Interviewer: The target is a clan AA aspartic protease of the AF_0612 family.

Target sequence: MGKISARIHVSNFGDESKNIDTRALIDTGAAYLTLPAPWKDRLGDLEKMEDVVVELADGSTKTAELCGPVRLRISDDSGNRFRKTSTEALFIDMAVDEAGRYEPLVGFIPLEQAGVAIDPRKQRLFQTKRVDLK

Starting nanobody sequence: QVQLVESGGGMVQPGGSLRLSCAASGFTFSDYAMHWVRRAPGKGPEWVSTISSKSSYISYADSVEGRFTISRDNAKNTLYLQMNSLKPEDTALYYCAKEDFSDSSEPRIYWGQGTQVTVSS

Predicted structure:
Amino acid sequence: MGKISARIHVSNFGDESKNIDTRALIDTGAAYLTLPAPWKDRLGDLEKMEDVVVELADGSTKTAELCGPVRLRISDDSGNRFRKTSTEALFIDMAVDEAGRYEPLVGFIPLEQAGVAIDPRKQRLFQTKRVDLK
Amino acid sequence: QVQLVESGGGMVQPGGSLRLSCAASGFTFSDYAMHWVRRAPGKGPEWVSTISSKSSYISYADSVEGRFTISRDNAKNTLYLQMNSLKPEDTALYYCAKEDFSDSSEPRIYWGQGTQVTVSS
């Protein structure tokens, strides 16, 4: 199964002028919308919900900040916009790739909140019709 | 249009110091995190340091931590890199870099032309 990326728009729920348009990896192995720590200032004042300890692949740990609320809209590369949602973002000291770019993640929590799922055969995102569970 | 102009490079002996500057224009500098990246001869890009838009977050590559200091002056739209205790392996073309937060369809990093730092005895 290949990597699936999407366009995302993230804004401070309390001040939508504070926002980021970027690309993110859709990673259901991650829990949260995960952003690089240096981007927190651009989103203005966010409430810190908690510190989260994250275990990296090499067994080391980092402390990250879970903050929010943010408004998230996911779009595919064809310009289809999925249902926007309010969520929390995890800000972490994230490594850059060889071109100096961060790779933000959209984890399963924001995907479920937005009703967005993966079609593994077509390597595409799609909007689920209904998610109301008892 | 985004413009990033690096300066302050030169030749220096091991143990010496240099201060790099990056003059930024064509965007609201105070809204963006900024980076220093370097390219040594025959190698790909190596991230050096990052500073958040309000300087509340600063990070360094292990190879330069304790020797280099990133800073910014948002009133002057200028990014700085103070390089102390320079080593031959710091020889590289140094770029400042800005991420594009407004074009998710063609995400890219804006680069300056670079300034050459050469550390040799």

All structures and binding effects here are computed, not measured.

Assuming a nanobody with H35Y and F101Y were built, would it beat the starting design at binding?

Designer: Most likely, yes, by a wide margin, so it becomes the baseline. In CDR3, Y101 keeps the phenylalanine's packing against target I20, W39 and R42 and adds a backbone hydrogen bond with target T22. In CDR1, H35 grazes target Y102, while Y35 also brushes target G100. Binder E99 stops packing against target Y102. Since the mutations come together, neither can take the credit yet.

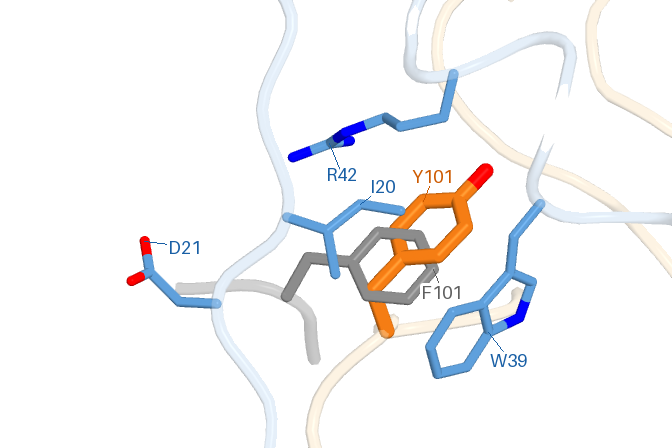
F101Y beside target I20, D21, W39 and R42, with the old side chain gray, the new one orange and target residues blue. Dashes in these pictures mark polar contacts in a single prediction; the discussion ignores those that don't recur across predictions.

Interviewer: What's the likely effect of reverting one of them, with Y35H?

Designer: Likely a loss in binding. Histidine rests against target Y102, and binder Y101 and S102 pair their backbones with target D21. But binder E99 and Y101 lose their hydrogen bonds to target W39 and T22, and binder D103 stops packing on target R23. Y35 stays, and may help by positioning CDR3.

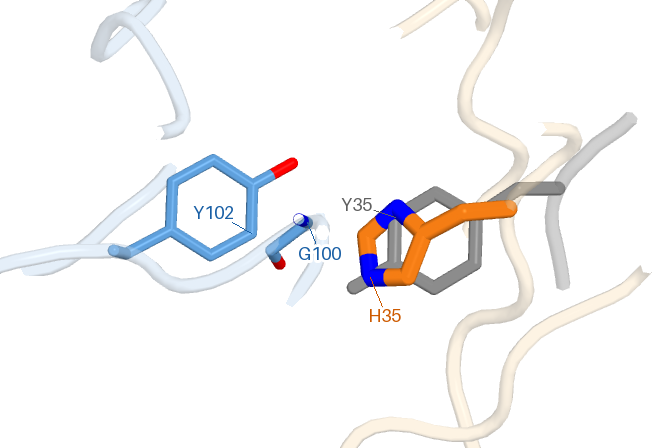
Y35H beside target G100 and Y102.

Interviewer: True or false: with Y101F, the nanobody no longer binds as well as the baseline.

Designer: True, it is predicted to bind far less well. Y101 lies against target I20, W39 and R42 and bonds with T22, but the phenylalanine variant has no reliable placement. Only a hydroxyl separates them, so this site appears to want a ring with a polar tip.

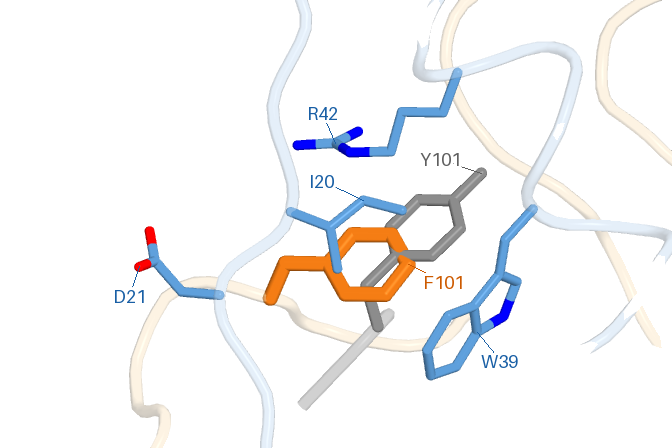
Y101F beside target I20, D21, W39 and R42.

Interviewer: How would you rate S55R with E99R?

Designer: Very harmful, most likely. Binder S55 only skims target D41, whereas binder E99 both packs against target W39 and hydrogen-bonds to it. With two arginines, no convincing complex emerges. Replacing a hydrogen-bond acceptor beside tryptophan with a long cation is a plausible cause, but either mutation could be responsible.

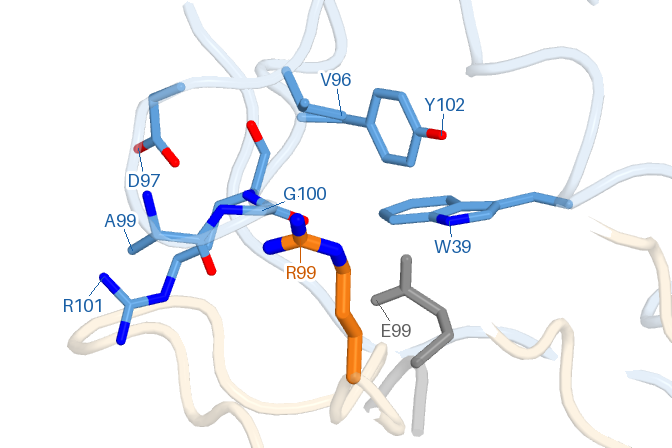
E99R laid onto the earlier design's pose, with target W39, V96, D97 and A99 through Y102.

Interviewer: Explain what R108Y does to binding.

Designer: It is expected to impair binding. Binder R108 sits near the like charge of target R101. Tyrosine removes that pairing and brushes target G100, while binder P107 gains packing against target A99. Relieving repulsion sounds helpful, so these contacts don't explain the loss.

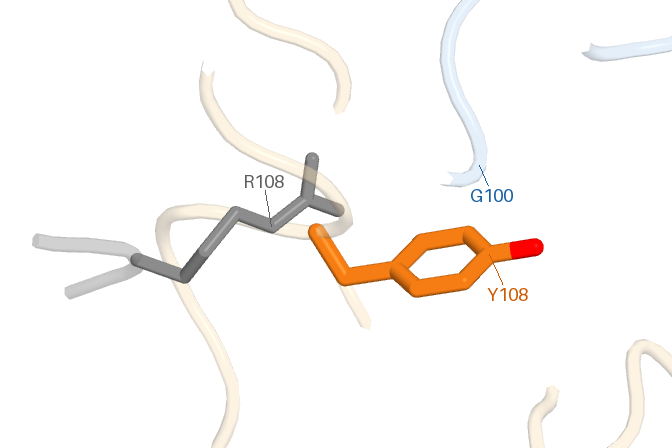
R108Y beside target G100, with the old binder laid onto the new pose.

Interviewer: Give a verdict on S53K with D103Q: tighter, looser or the same?

Designer: Much looser, by prediction, with no dependable binding arrangement. Binder D103 packs against target R23 and forms a salt bridge that neutral glutamine cannot keep. In CDR2, S53 lightly touches target D41 and R42, where lysine would add length and positive charge. Their effects can't be separated here.

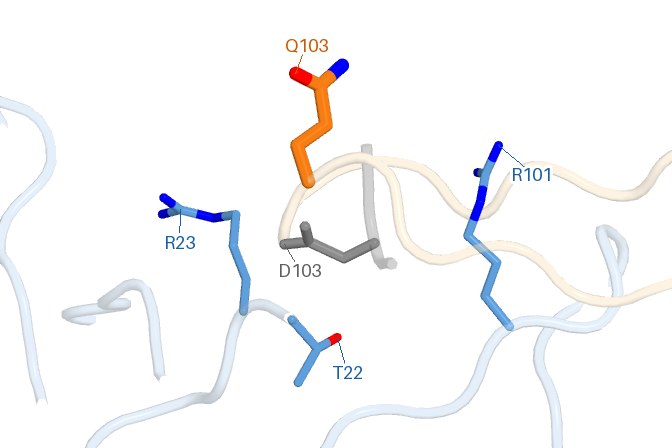
D103Q laid onto the earlier design's pose, with target T22, R23 and R101.

Interviewer: Assuming the S102I variant were built, would it beat the baseline?

Designer: Probably not; it would fall short. At this CDR3 position, serine and isoleucine both make only glancing contact with target D21 and T22, so the contacts offer little explanation. Perhaps a branched, hydrophobic side chain is a burden when it finds nowhere to bury itself.

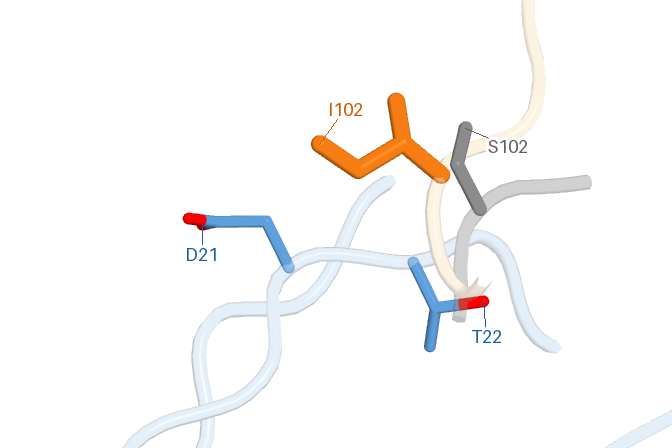
S102I beside target D21 and T22.

Interviewer: What's the likely effect of Y57I?

Designer: Likely a large loss in binding. In CDR2, Y57 packs against target A37 and P38 and hydrogen-bonds to target D93. Isoleucine keeps the packing but cannot make that bond. Binder T50 gains a hydrogen bond to target Y102, yet binder E99 loses its bond to target W39, and binder Y101 and D103 lose their packing against target I20 and R23. Hydrophobic contact alone seems insufficient here.

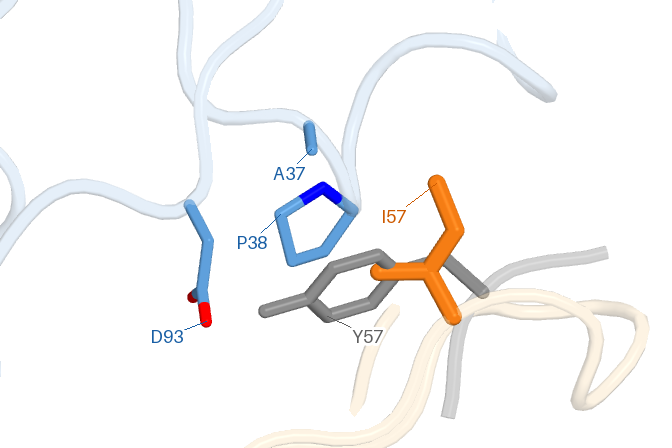
Y57I beside target A37, P38 and D93.

Interviewer: True or false: with Y101F and R108K together, binding falls below the baseline.

Designer: True, predicted binding is far weaker, and the nanobody has no clear position on the target. Lysine keeps the positive charge that binder R108 holds near target R101, while phenylalanine again removes the hydroxyl from the ring beside target I20, W39 and R42. Y101F alone does comparable damage, and R108K shows no sign of rescuing it.

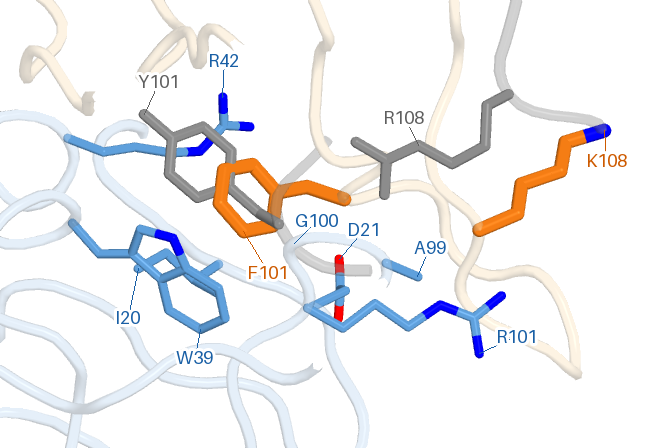
Y101F and R108K with target I20, D21, W39, R42, A99, G100 and R101.

Interviewer: Rate S52M with S102N as a modification.

Designer: Strongly harmful, most likely, leaving no trustworthy model of the complex. In CDR2, S52 nestles against target P38 and D41 and hydrogen-bonds to the aspartate. Methionine is bulkier and lacks the hydroxyl, making it the likelier culprit. Binder S102 merely skirts target D21 and T22, though its mutation may contribute too.

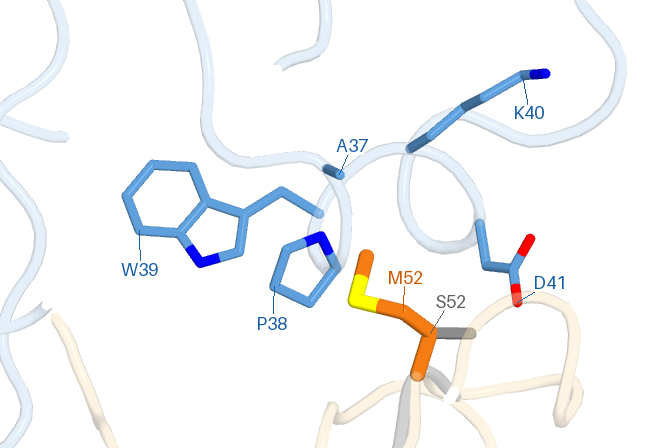
S52M laid onto the earlier design's pose, with target A37 through D41.

Interviewer: Explain what R108H does.

Designer: It impairs modelled binding. Histidine, usually neutral, trades the like-charge pairing with target R101 for a faint contact with that residue. As with tyrosine, removing the apparent repulsion doesn't pay, suggesting that binder R108 has a role these contacts don't reveal.

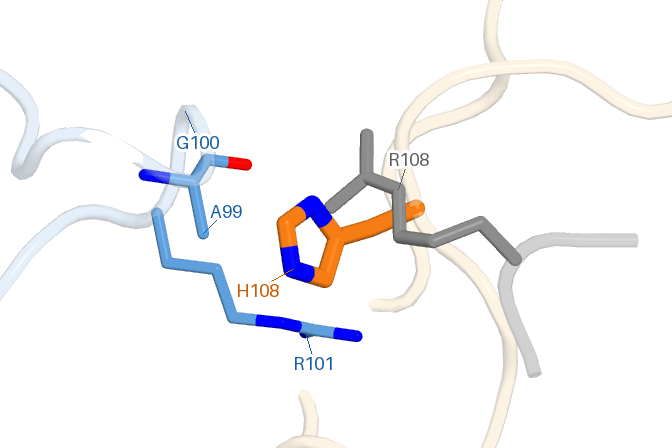
R108H beside target A99, G100 and R101.

Interviewer: Your verdict on S53Y: tighter, looser or the same?

Designer: Far looser, according to the prediction. Binder S53 has only slight contact with target D41 and R42, yet the tyrosine variant can't be placed with confidence. A large ring may crowd CDR2 against this helical stretch of the target, since light contact needn't mean spare room.

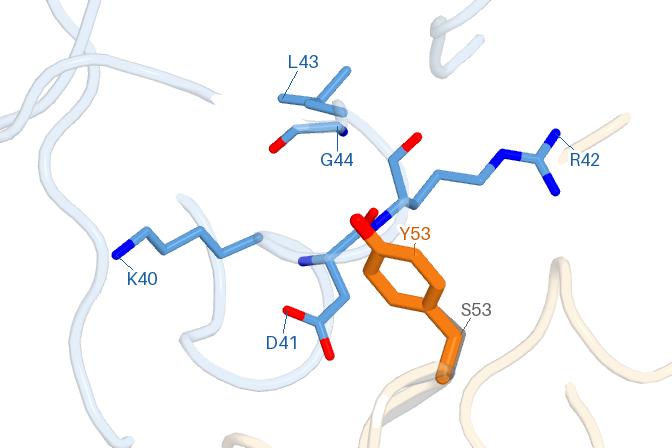
S53Y laid onto the earlier design's pose, with target K40 through G44.

Interviewer: If the D31K variant were built, would it outdo the baseline?

Designer: Probably not; it would fall far short. In CDR1, D31 makes a backbone hydrogen bond with target R42, and with lysine no credible pose remains. Turning a negative charge positive beside that arginine probably introduces repulsion.

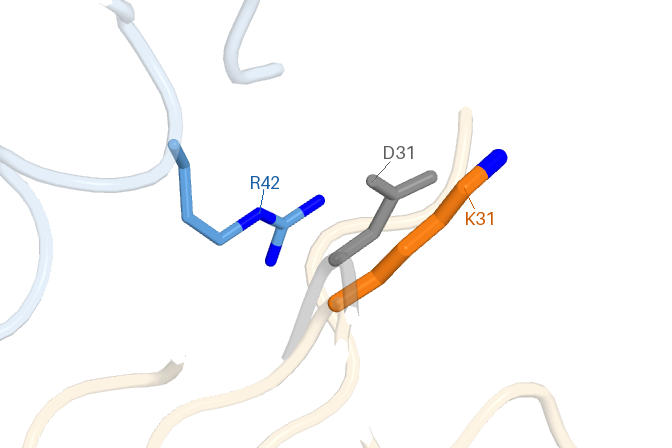
D31K beside target R42.

Interviewer: What's the likely effect of D103P?

Designer: Likely a gain in binding, and this variant becomes the baseline. Proline gives up the salt bridge with target R23 but still packs against it, and gains a backbone hydrogen bond with target R101. Binder S104 also pairs its backbone with that of target Y102. Proline restricts backbone motion, so it may hold CDR3 in a shape that fits this target loop.

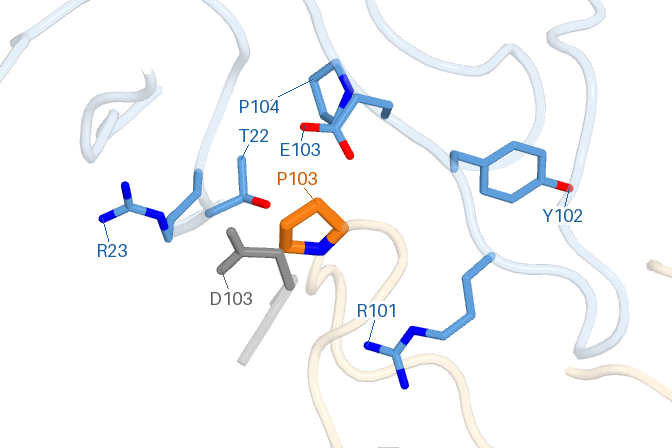
D103P beside target T22, R23 and R101 through P104.

Interviewer: True or false: adding Y32W leaves binding weaker than this baseline.

Designer: True, it is expected to be much weaker. In CDR1, Y32 just grazes target R42, and with tryptophan the binding geometry becomes uncertain. So small a contact hardly explains the loss, though the larger ring might disturb the nanobody's own loops.

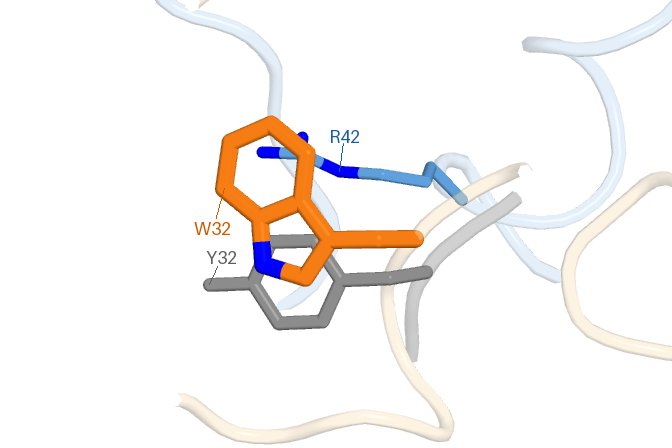
Y32W beside target R42.

Interviewer: How do you rate S53N with K54Y?

Designer: Very harmful, most likely, with no well-defined complex. Binder K54 packs against target D41 and makes a backbone hydrogen bond with it, while binder S53 brushes target D41 and R42. The pair adds bulk and removes a positive charge near the aspartate. Either change could unsettle CDR2.

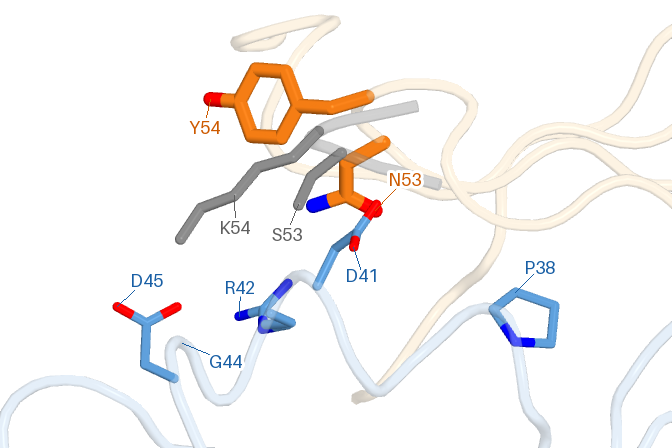
K54Y and S53N with target P38, D41, R42, G44 and D45.

Interviewer: Which variant is best overall?

Designer: The one carrying H35Y, F101Y and D103P. Its predicted binding is far better than the starting design's, with moderate confidence in the modelled interface.

Final sequence: QVQLVESGGGMVQPGGSLRLSCAASGFTFSDYAMYWVRRAPGKGPEWVSTISSKSSYISYADSVEGRFTISRDNAKNTLYLQMNSLKPEDTALYYCAKEDYSPSSEPRIYWGQGTQVTVSS

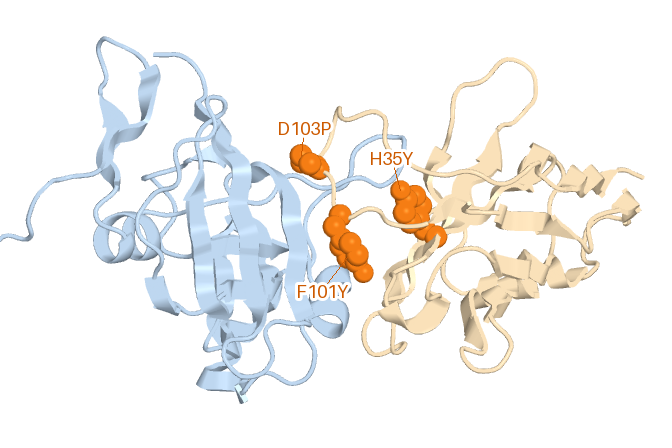
The whole final complex, with the target pale blue, the binder pale orange and the side chains that differ from the start as orange spheres.

Interviewer: What does this target want from a binder?

Designer: The predictions favor tyrosine at binder position 101, against target I20, W39 and R42, and at 57, against target A37, P38 and D93. Tyrosine at 35 seems to help indirectly. Around target D41, they favor keeping the binder's small, hydrogen-bonding S52 and S56, along with S53 and K54. The acidic binder residues D31 and E99 appear to suit target R42 and W39, respectively.

In CDR3, they favor proline at 103, with backbone bonds to target R101 and Y102. In the final model, binder D100 and E106 form salt bridges with target R101 and R23, and framework W47 lies against target V96 and G100, although no variant tests those positions.

The predictions argue against extra bulk at binder positions 32 and 53, lysine at 31, isoleucine at 57 or 102, phenylalanine at 101, and tyrosine or histidine at 108. Larger side chains at 52, 54 and 55, and arginine at 99, also look risky, but that evidence comes only from paired mutations.